Target, an archaeal DUF4258 domain-containing protein: MEFVNKFNRNIRLTNERWKHITDTHPELQNLLNELGGALKEPEIVKNSVNNEDVVLFYRFYEHIYKGKYMCVVVKLNDELIITAYITDRIKRGEVVWKKN

Starting nanobody, numbered sequentially along the chain: EVQLVESGGGLVQPGGSLRLSCAASGRTSSLEAMAWFRQAPGQEREFVAGILLDLDITLYADSVRGRFTNSRDNSKNTLYLQMNSLRAEDTAVYYCAAMRLGGPYDPSDPDDYAYWGQGTLVTVSS

Folding the sequences together gives this model.
Amino acid sequence: MEFVNKFNRNIRLTNERWKHITDTHPELQNLLNELGGALKEPEIVKNSVNNEDVVLFYRFYEHIYKGKYMCVVVKLNDELIITAYITDRIKRGEVVWKKN
Amino acid sequence: EVQLVESGGGLVQPGGSLRLSCAASGRTSSLEAMAWFRQAPGQEREFVAGILLDLDITLYADSVRGRFTNSRDNSKNTLYLQMNSLRAEDTAVYYCAAMRLGGPYDPSDPDDYAYWGQGTLVTVSS
């Protein structure tokens, strides 16, 4: 699978990665559209601290556990989704882009 | 339960090389990633290099990319850090860390790592 992110880059989600994500985060089984939405229309995008190759895309969804973020973690140089999870916290890091 | 033991630290001149080892034992099949962090006196612990265990994909902090190489020996659950072209600013205690499956994942966030070694000192000095 491929998703276009906010920056118009194609980001891969391999079948192996999706299986890993849903095995370790079973709550994402039916949230593939929300995962894609977090990449395309995030609310905030951050780099991991001191690591510009790792980017975290956050989008808030009211229907997920009465309001939580989808976080999608991307390794940019490989154009690969490495994981995704649901959270109520936005990690520290340099803000790359923010919706306003 | 996972235990991590680092080794290979020491004194080296600028431009020199060292290889650090981290031996992991216990329930290592339940790990998402392993990484090296370092802490210099008066500074916060910082990410150096990491590896996604299931993909064997390596991640590097910007400051070490091109100089340091992560690798591992799967049969022994040992993570290696080959450090080349060492500089005085690489002087620190180096920690091995491991992350559990199924948690939040930010490779540079030490709070996402559940298991830690005791550290090995690297000193780069002329």

All structures and outcomes below were computed, and none was confirmed by experiment.

Variant 1, S108G in CDR3, ranked level with the starting design, which remained the template. Serine had packed against and hydrogen-bonded to target loop residues S48 and V49. Glycine kept only the backbone hydrogen bond to S48, suggesting that the side chain was dispensable.

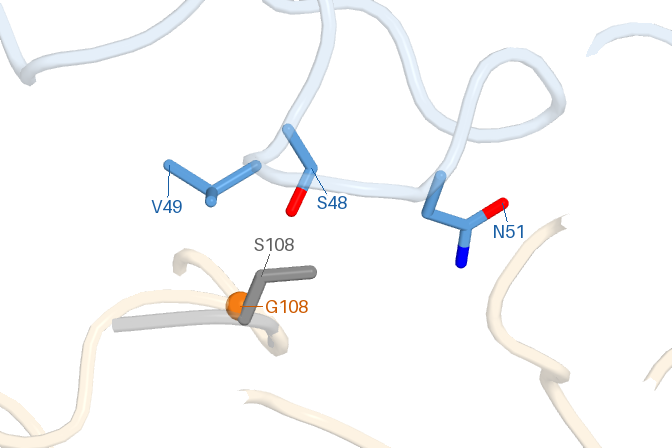
S108G near target S48, V49 and N51, with the old side chain in gray, the new one in orange and target residues in blue. Here and below, any dashes link polar atoms that lie close in one sampled model; the text goes by what most predictions agree on, which may be fewer bonds.

Variant 2 combined L59V in CDR2 with D109V and D112E in CDR3, and was predicted to weaken binding. V59 still packed on target V54 and K75, and E112 preserved a salt bridge to target K91, but the uncharged V109 gave up its own bridge to that lysine. This may have contributed, although several contacts elsewhere also disappeared.

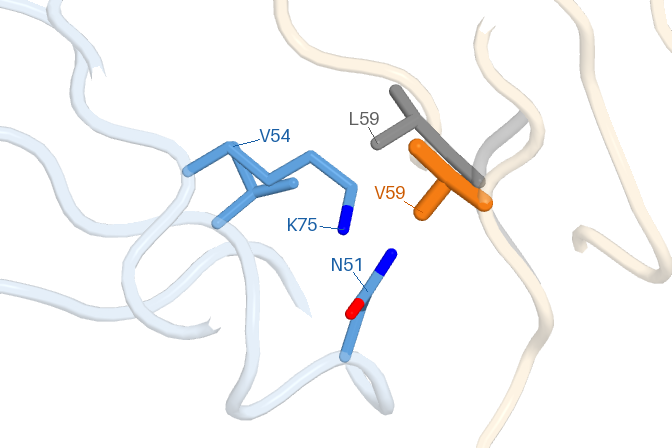
L59V beside target N51, V54 and K75.

With G102Q, G103S and P104Y in CDR3, computed binding fell sharply for variant 3. Y104 lay against target Y85 as the proline had, while Q102 and S103 only grazed the target near H25. Binder D106 lost its packing on target L56, and binder L55 on target R17. Replacing two flexible glycines and a rigid proline may have disturbed the shape of the loop.

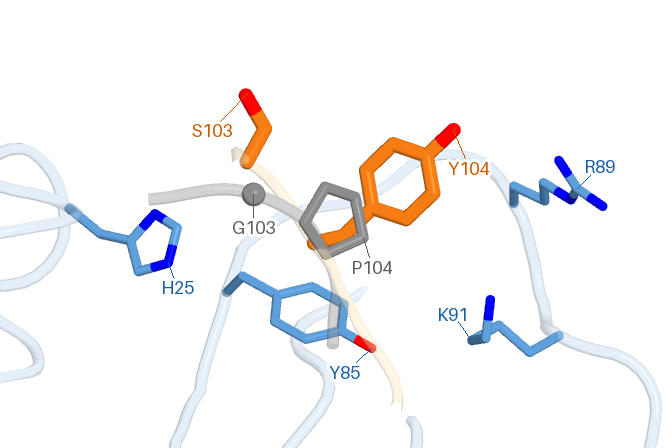
P104Y and G103S with target H25, Y85, R89 and K91.

Variant 4 carried L52I and I57T in CDR2 and Y105L in CDR3, and left the ranking essentially unchanged. Each new side chain kept its predecessor's partners on the target: I82 for I52, K75 for T57, and I82 and T83 for L105. An aromatic ring at 105 therefore appeared unnecessary in this combination.

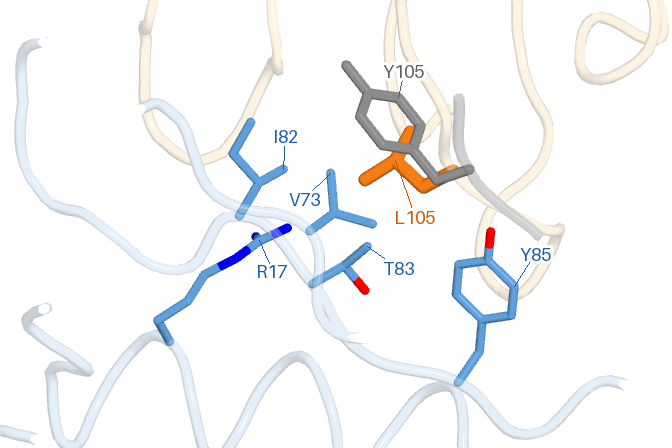
Y105L among target R17, V73, I82, T83 and Y85.

Y105Q alone, variant 5, ranked lower than the template. Glutamine formed a hydrogen bond to target T83 but gave up the tyrosine's packing on I82 and T83. This stretch of target strand seemed to reward nonpolar coverage more than an added polar bond.

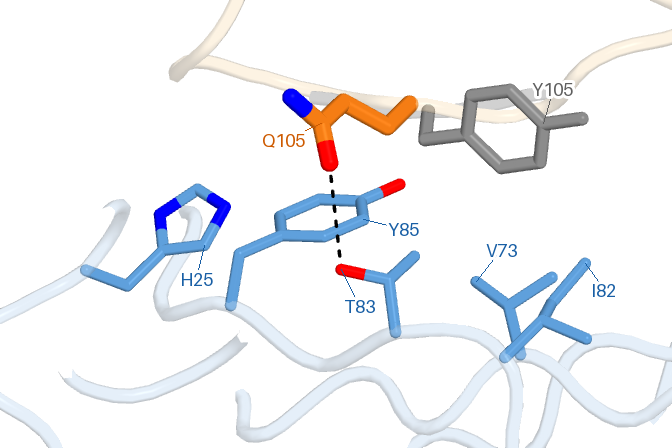
Y105Q with target H25, V73, I82, T83 and Y85.

Variant 6 introduced G102D, P107I and D112G into CDR3 and was predicted to weaken binding greatly. The complex could not be modelled reliably, so the new contacts were unknown. In the template, P107 had rested on target V54 and D112 had paired with target K91. Losing either, or placing a charge at 102, could have been responsible.

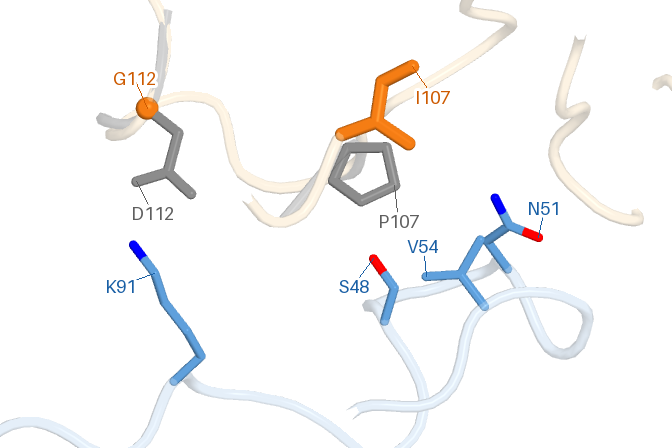
P107I and D112G laid onto the template's pose, near target S48, N51, V54 and K91.

For variant 7, S108M, computed binding went down steeply. Methionine packed against target S48, N51 and V54, but all of the serine's hydrogen bonds were lost, including the one made through its backbone. A long side chain probably held CDR3 away from this target loop, at a cost that extra packing did not repay.

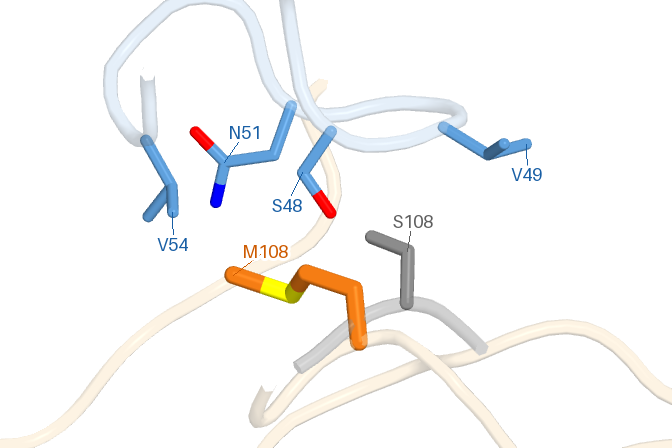
S108M against target S48, V49, N51 and V54.

Variant 8, with M99I, Y105F and P110A in CDR3, was predicted to strengthen binding and became the template. F105 retained the packing on target I82 and T83 and added a backbone hydrogen bond to Y85. Positions 99 and 110 made no persistent target contact before or after. Removal of the tyrosine hydroxyl was the most direct explanation, but indirect effects of the other two substitutions could not be excluded.

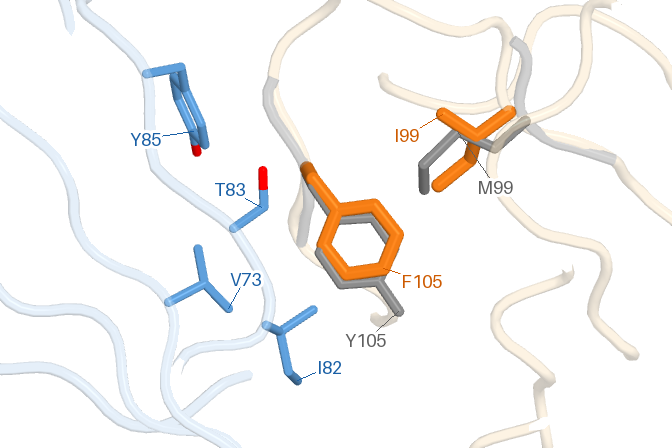
Y105F and M99I, with target V73, I82, T83 and Y85.

Variant 9 paired L55F in CDR2 with the reversion F105Y and ranked lower. Packing at position 55 moved from R17 to E16 on the target helix. Y105 touched only target T83, losing both the contact with I82 and the backbone bond to Y85. This was consistent with a preference for phenylalanine at 105, though the bulkier residue at 55 may also have mattered.

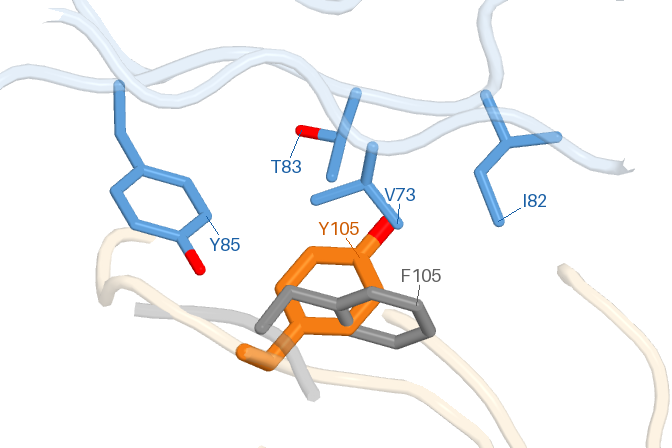
F105Y beside target V73, I82, T83 and Y85.

L55G in CDR2 and G103T in CDR3 raised computed binding in variant 10, the next template. G55 gave up the leucine's packing on target R17, and T103 only brushed target H25. However, binder D54 gained a backbone hydrogen bond to R17, and binder I57 moved from target K75 onto R17. Glycine may have let CDR2 settle differently against the helix, but neither substitution was tested alone.

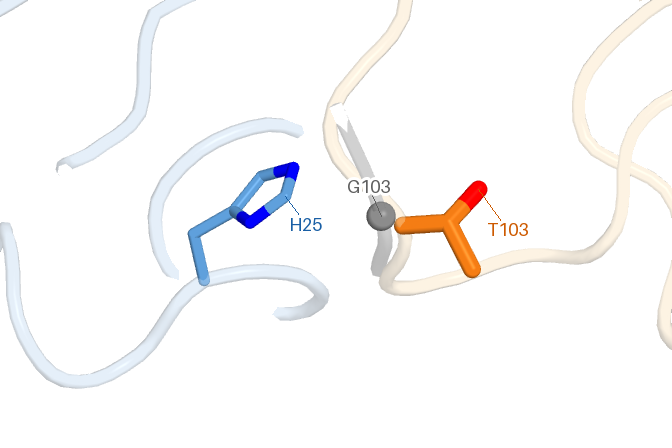
G103T near target H25.

Variant 11, I57T, made no appreciable difference to the ranking and was not retained. The smaller, more polar threonine packed on target K75 where isoleucine had packed on R17. As in variant 4, either β-branched side chain appeared acceptable.

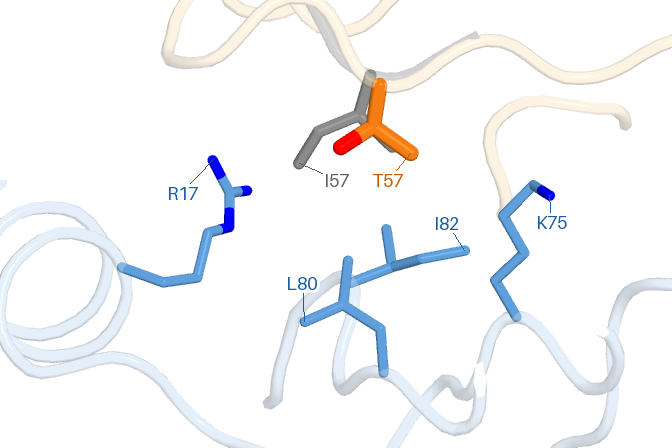
I57T with target R17, K75, L80 and I82.

Variant 12 combined I57R, L59I and F105K and ranked far lower, with no dependable model of the complex. In the template these positions had packed on target R17, K75 and T83, respectively. Arginine near two basic target residues and lysine at a site suited to nonpolar packing were both plausible liabilities, but their effects could not be separated.

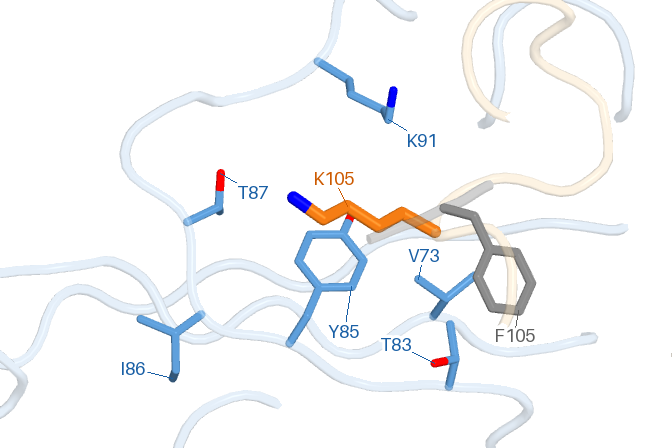
F105K laid onto the template's pose, with target V73, T83, Y85, I86, T87 and K91.

Variant 13 applied S108G to the current template, was predicted to strengthen binding, and was carried forward. A backbone hydrogen bond to target S48 replaced the serine's bond to that residue. In CDR2, T58 gained a backbone bond to target K75 and I57 reached target I82, although salt bridges from binder E32 and D54 to target R17 were lost. The same substitution had been neutral in variant 1, so its benefit apparently depended on the intervening changes.

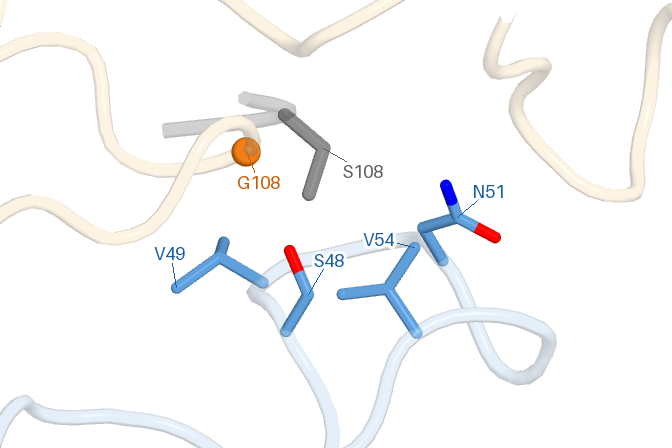
S108G with target S48, V49, N51 and V54.

Computed binding dropped markedly with D106S, P107F and G108L in variant 14. S106 still packed on target L56 and K91 but lacked the aspartate's hydrogen bonds to S48 and the V49 backbone. F107 contacted target I82 instead of V54. L108, like the earlier methionine, exchanged the backbone bond to S48 for packing. CDR3 thus lost polar anchors on the target loop, a likely cause of the decline.

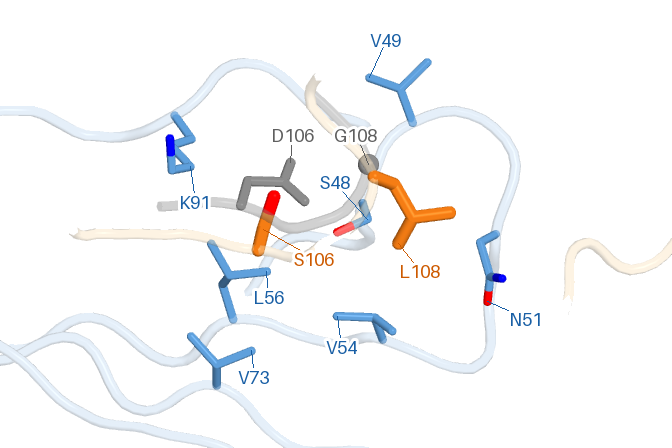
D106S and G108L among target S48, V49, N51, V54, L56, V73 and K91.

Variant 15, T103L, ranked about the same as the template, which was kept. Leucine, like threonine, made only glancing contact with target H25, so the larger nonpolar side chain apparently found little to engage.

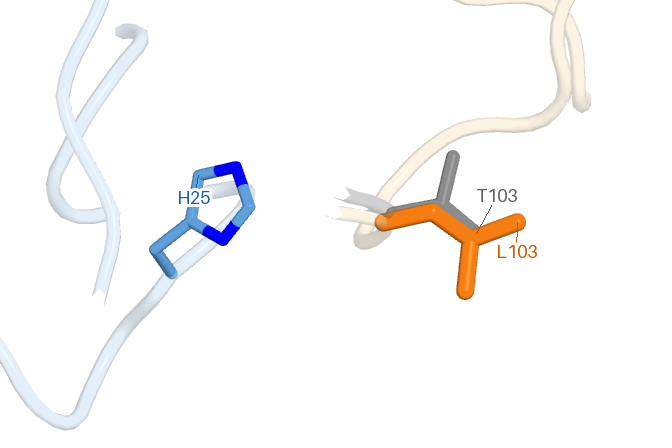
T103L near target H25.

Variant 16 joined T103I with D112E and was predicted to weaken binding. I103 remained marginal to target H25, and E112 kept the packing and salt bridge with target K91, while binder D106 lost its packing on that lysine. Since position 103 had tolerated leucine, the longer acid was the likelier cause, but the contacts did not settle this.

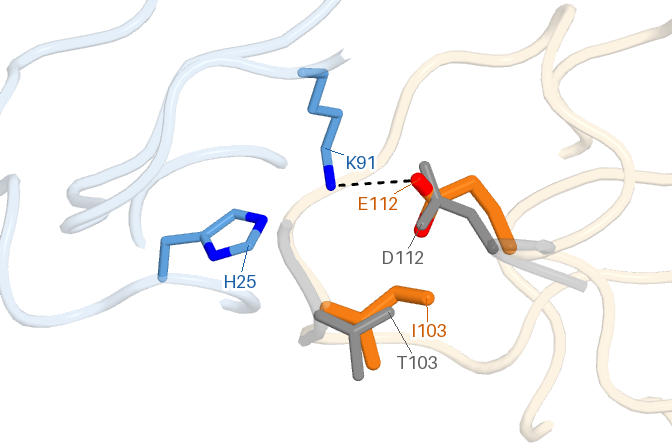
D112E and T103I with target H25 and K91.

With I57L and G102D, variant 17 ranked much lower. L57 kept target I82 and traded R17 for L80. D102 made no lasting contact where glycine had skimmed target T24 and H25, and binder F105 lost its packing on target T83. Every variant that replaced G102 fared badly, hinting that CDR3 needed glycine there, although each also carried other substitutions.

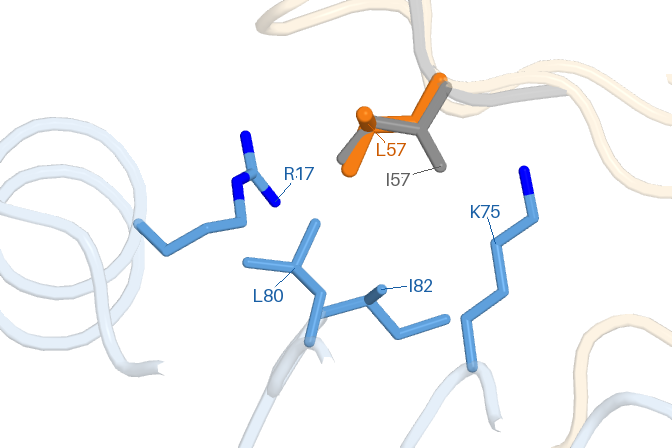
I57L beside target R17, K75, L80 and I82.

Computed binding went down for variant 18, which carried E32H in CDR1 and P104T in CDR3. H32 kept the hydrogen bond to target H20 and added packing on H20 and T83. T104 retained target Y85 but lost the proline's contact with T87, and binder D106 lost its bond to the target V49 backbone. A less rigid CDR3 may have outweighed the added CDR1 contacts.

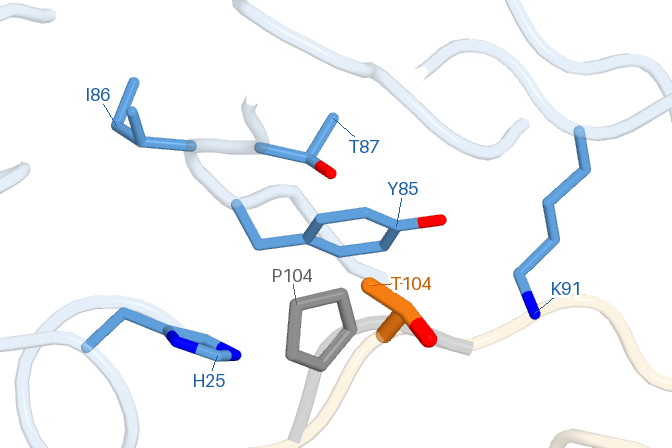
P104T with target H25, Y85, I86, T87 and K91.

The best design overall was variant 13, which carried L55G, M99I, G103T, Y105F, S108G and P110A. It ranked far higher than the starting nanobody, and its interface was predicted with confidence.

Final sequence: EVQLVESGGGLVQPGGSLRLSCAASGRTSSLEAMAWFRQAPGQEREFVAGILLDGDITLYADSVRGRFTNSRDNSKNTLYLQMNSLRAEDTAVYYCAAIRLGTPFDPGDADDYAYWGQGTLVTVSS

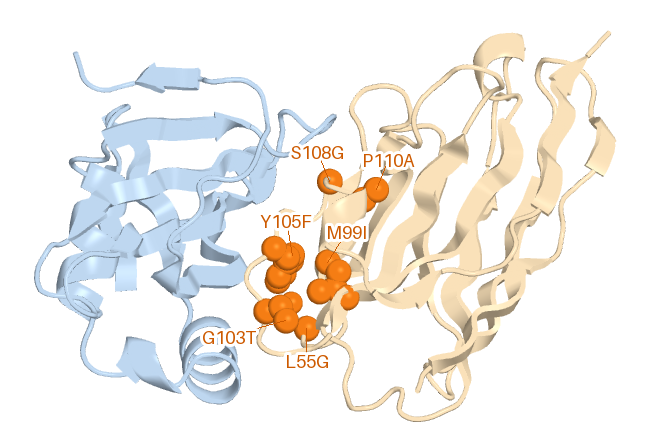
The final complex, with the target in pale blue, the binder in pale orange and side chains that differ from the start as orange spheres.

Taken together, the predictions favored a binder that covered the target's strands with nonpolar side chains and held the adjoining loop through hydrogen bonds. Binder L52, I57 and L59 converged on target I82, with threonine also tolerated at 57. In CDR3, P104 lay on target Y85 and T87, F105 on T83, and P107 on V54. Position 105 suited a hydrophobic residue, with phenylalanine present in the best designs. At target S48 and V49, the favored arrangement was aspartate at binder position 106 and a minimal residue, preferably glycine, at 108. Binder D109 and D112 supplied negative charge for target R92 and K91, while E32 and D54 hydrogen-bonded to target H20, with glycine alongside at 55.

The predictions most clearly disfavored bulk at binder position 108 and glutamine at 105, even though both created new contacts. Less certainly, because the evidence came from combined substitutions, they argued against replacing G102, P104, D106 or P107, removing the acid at 109, altering D112 even to glutamate, and placing positive charge at 57 or 105.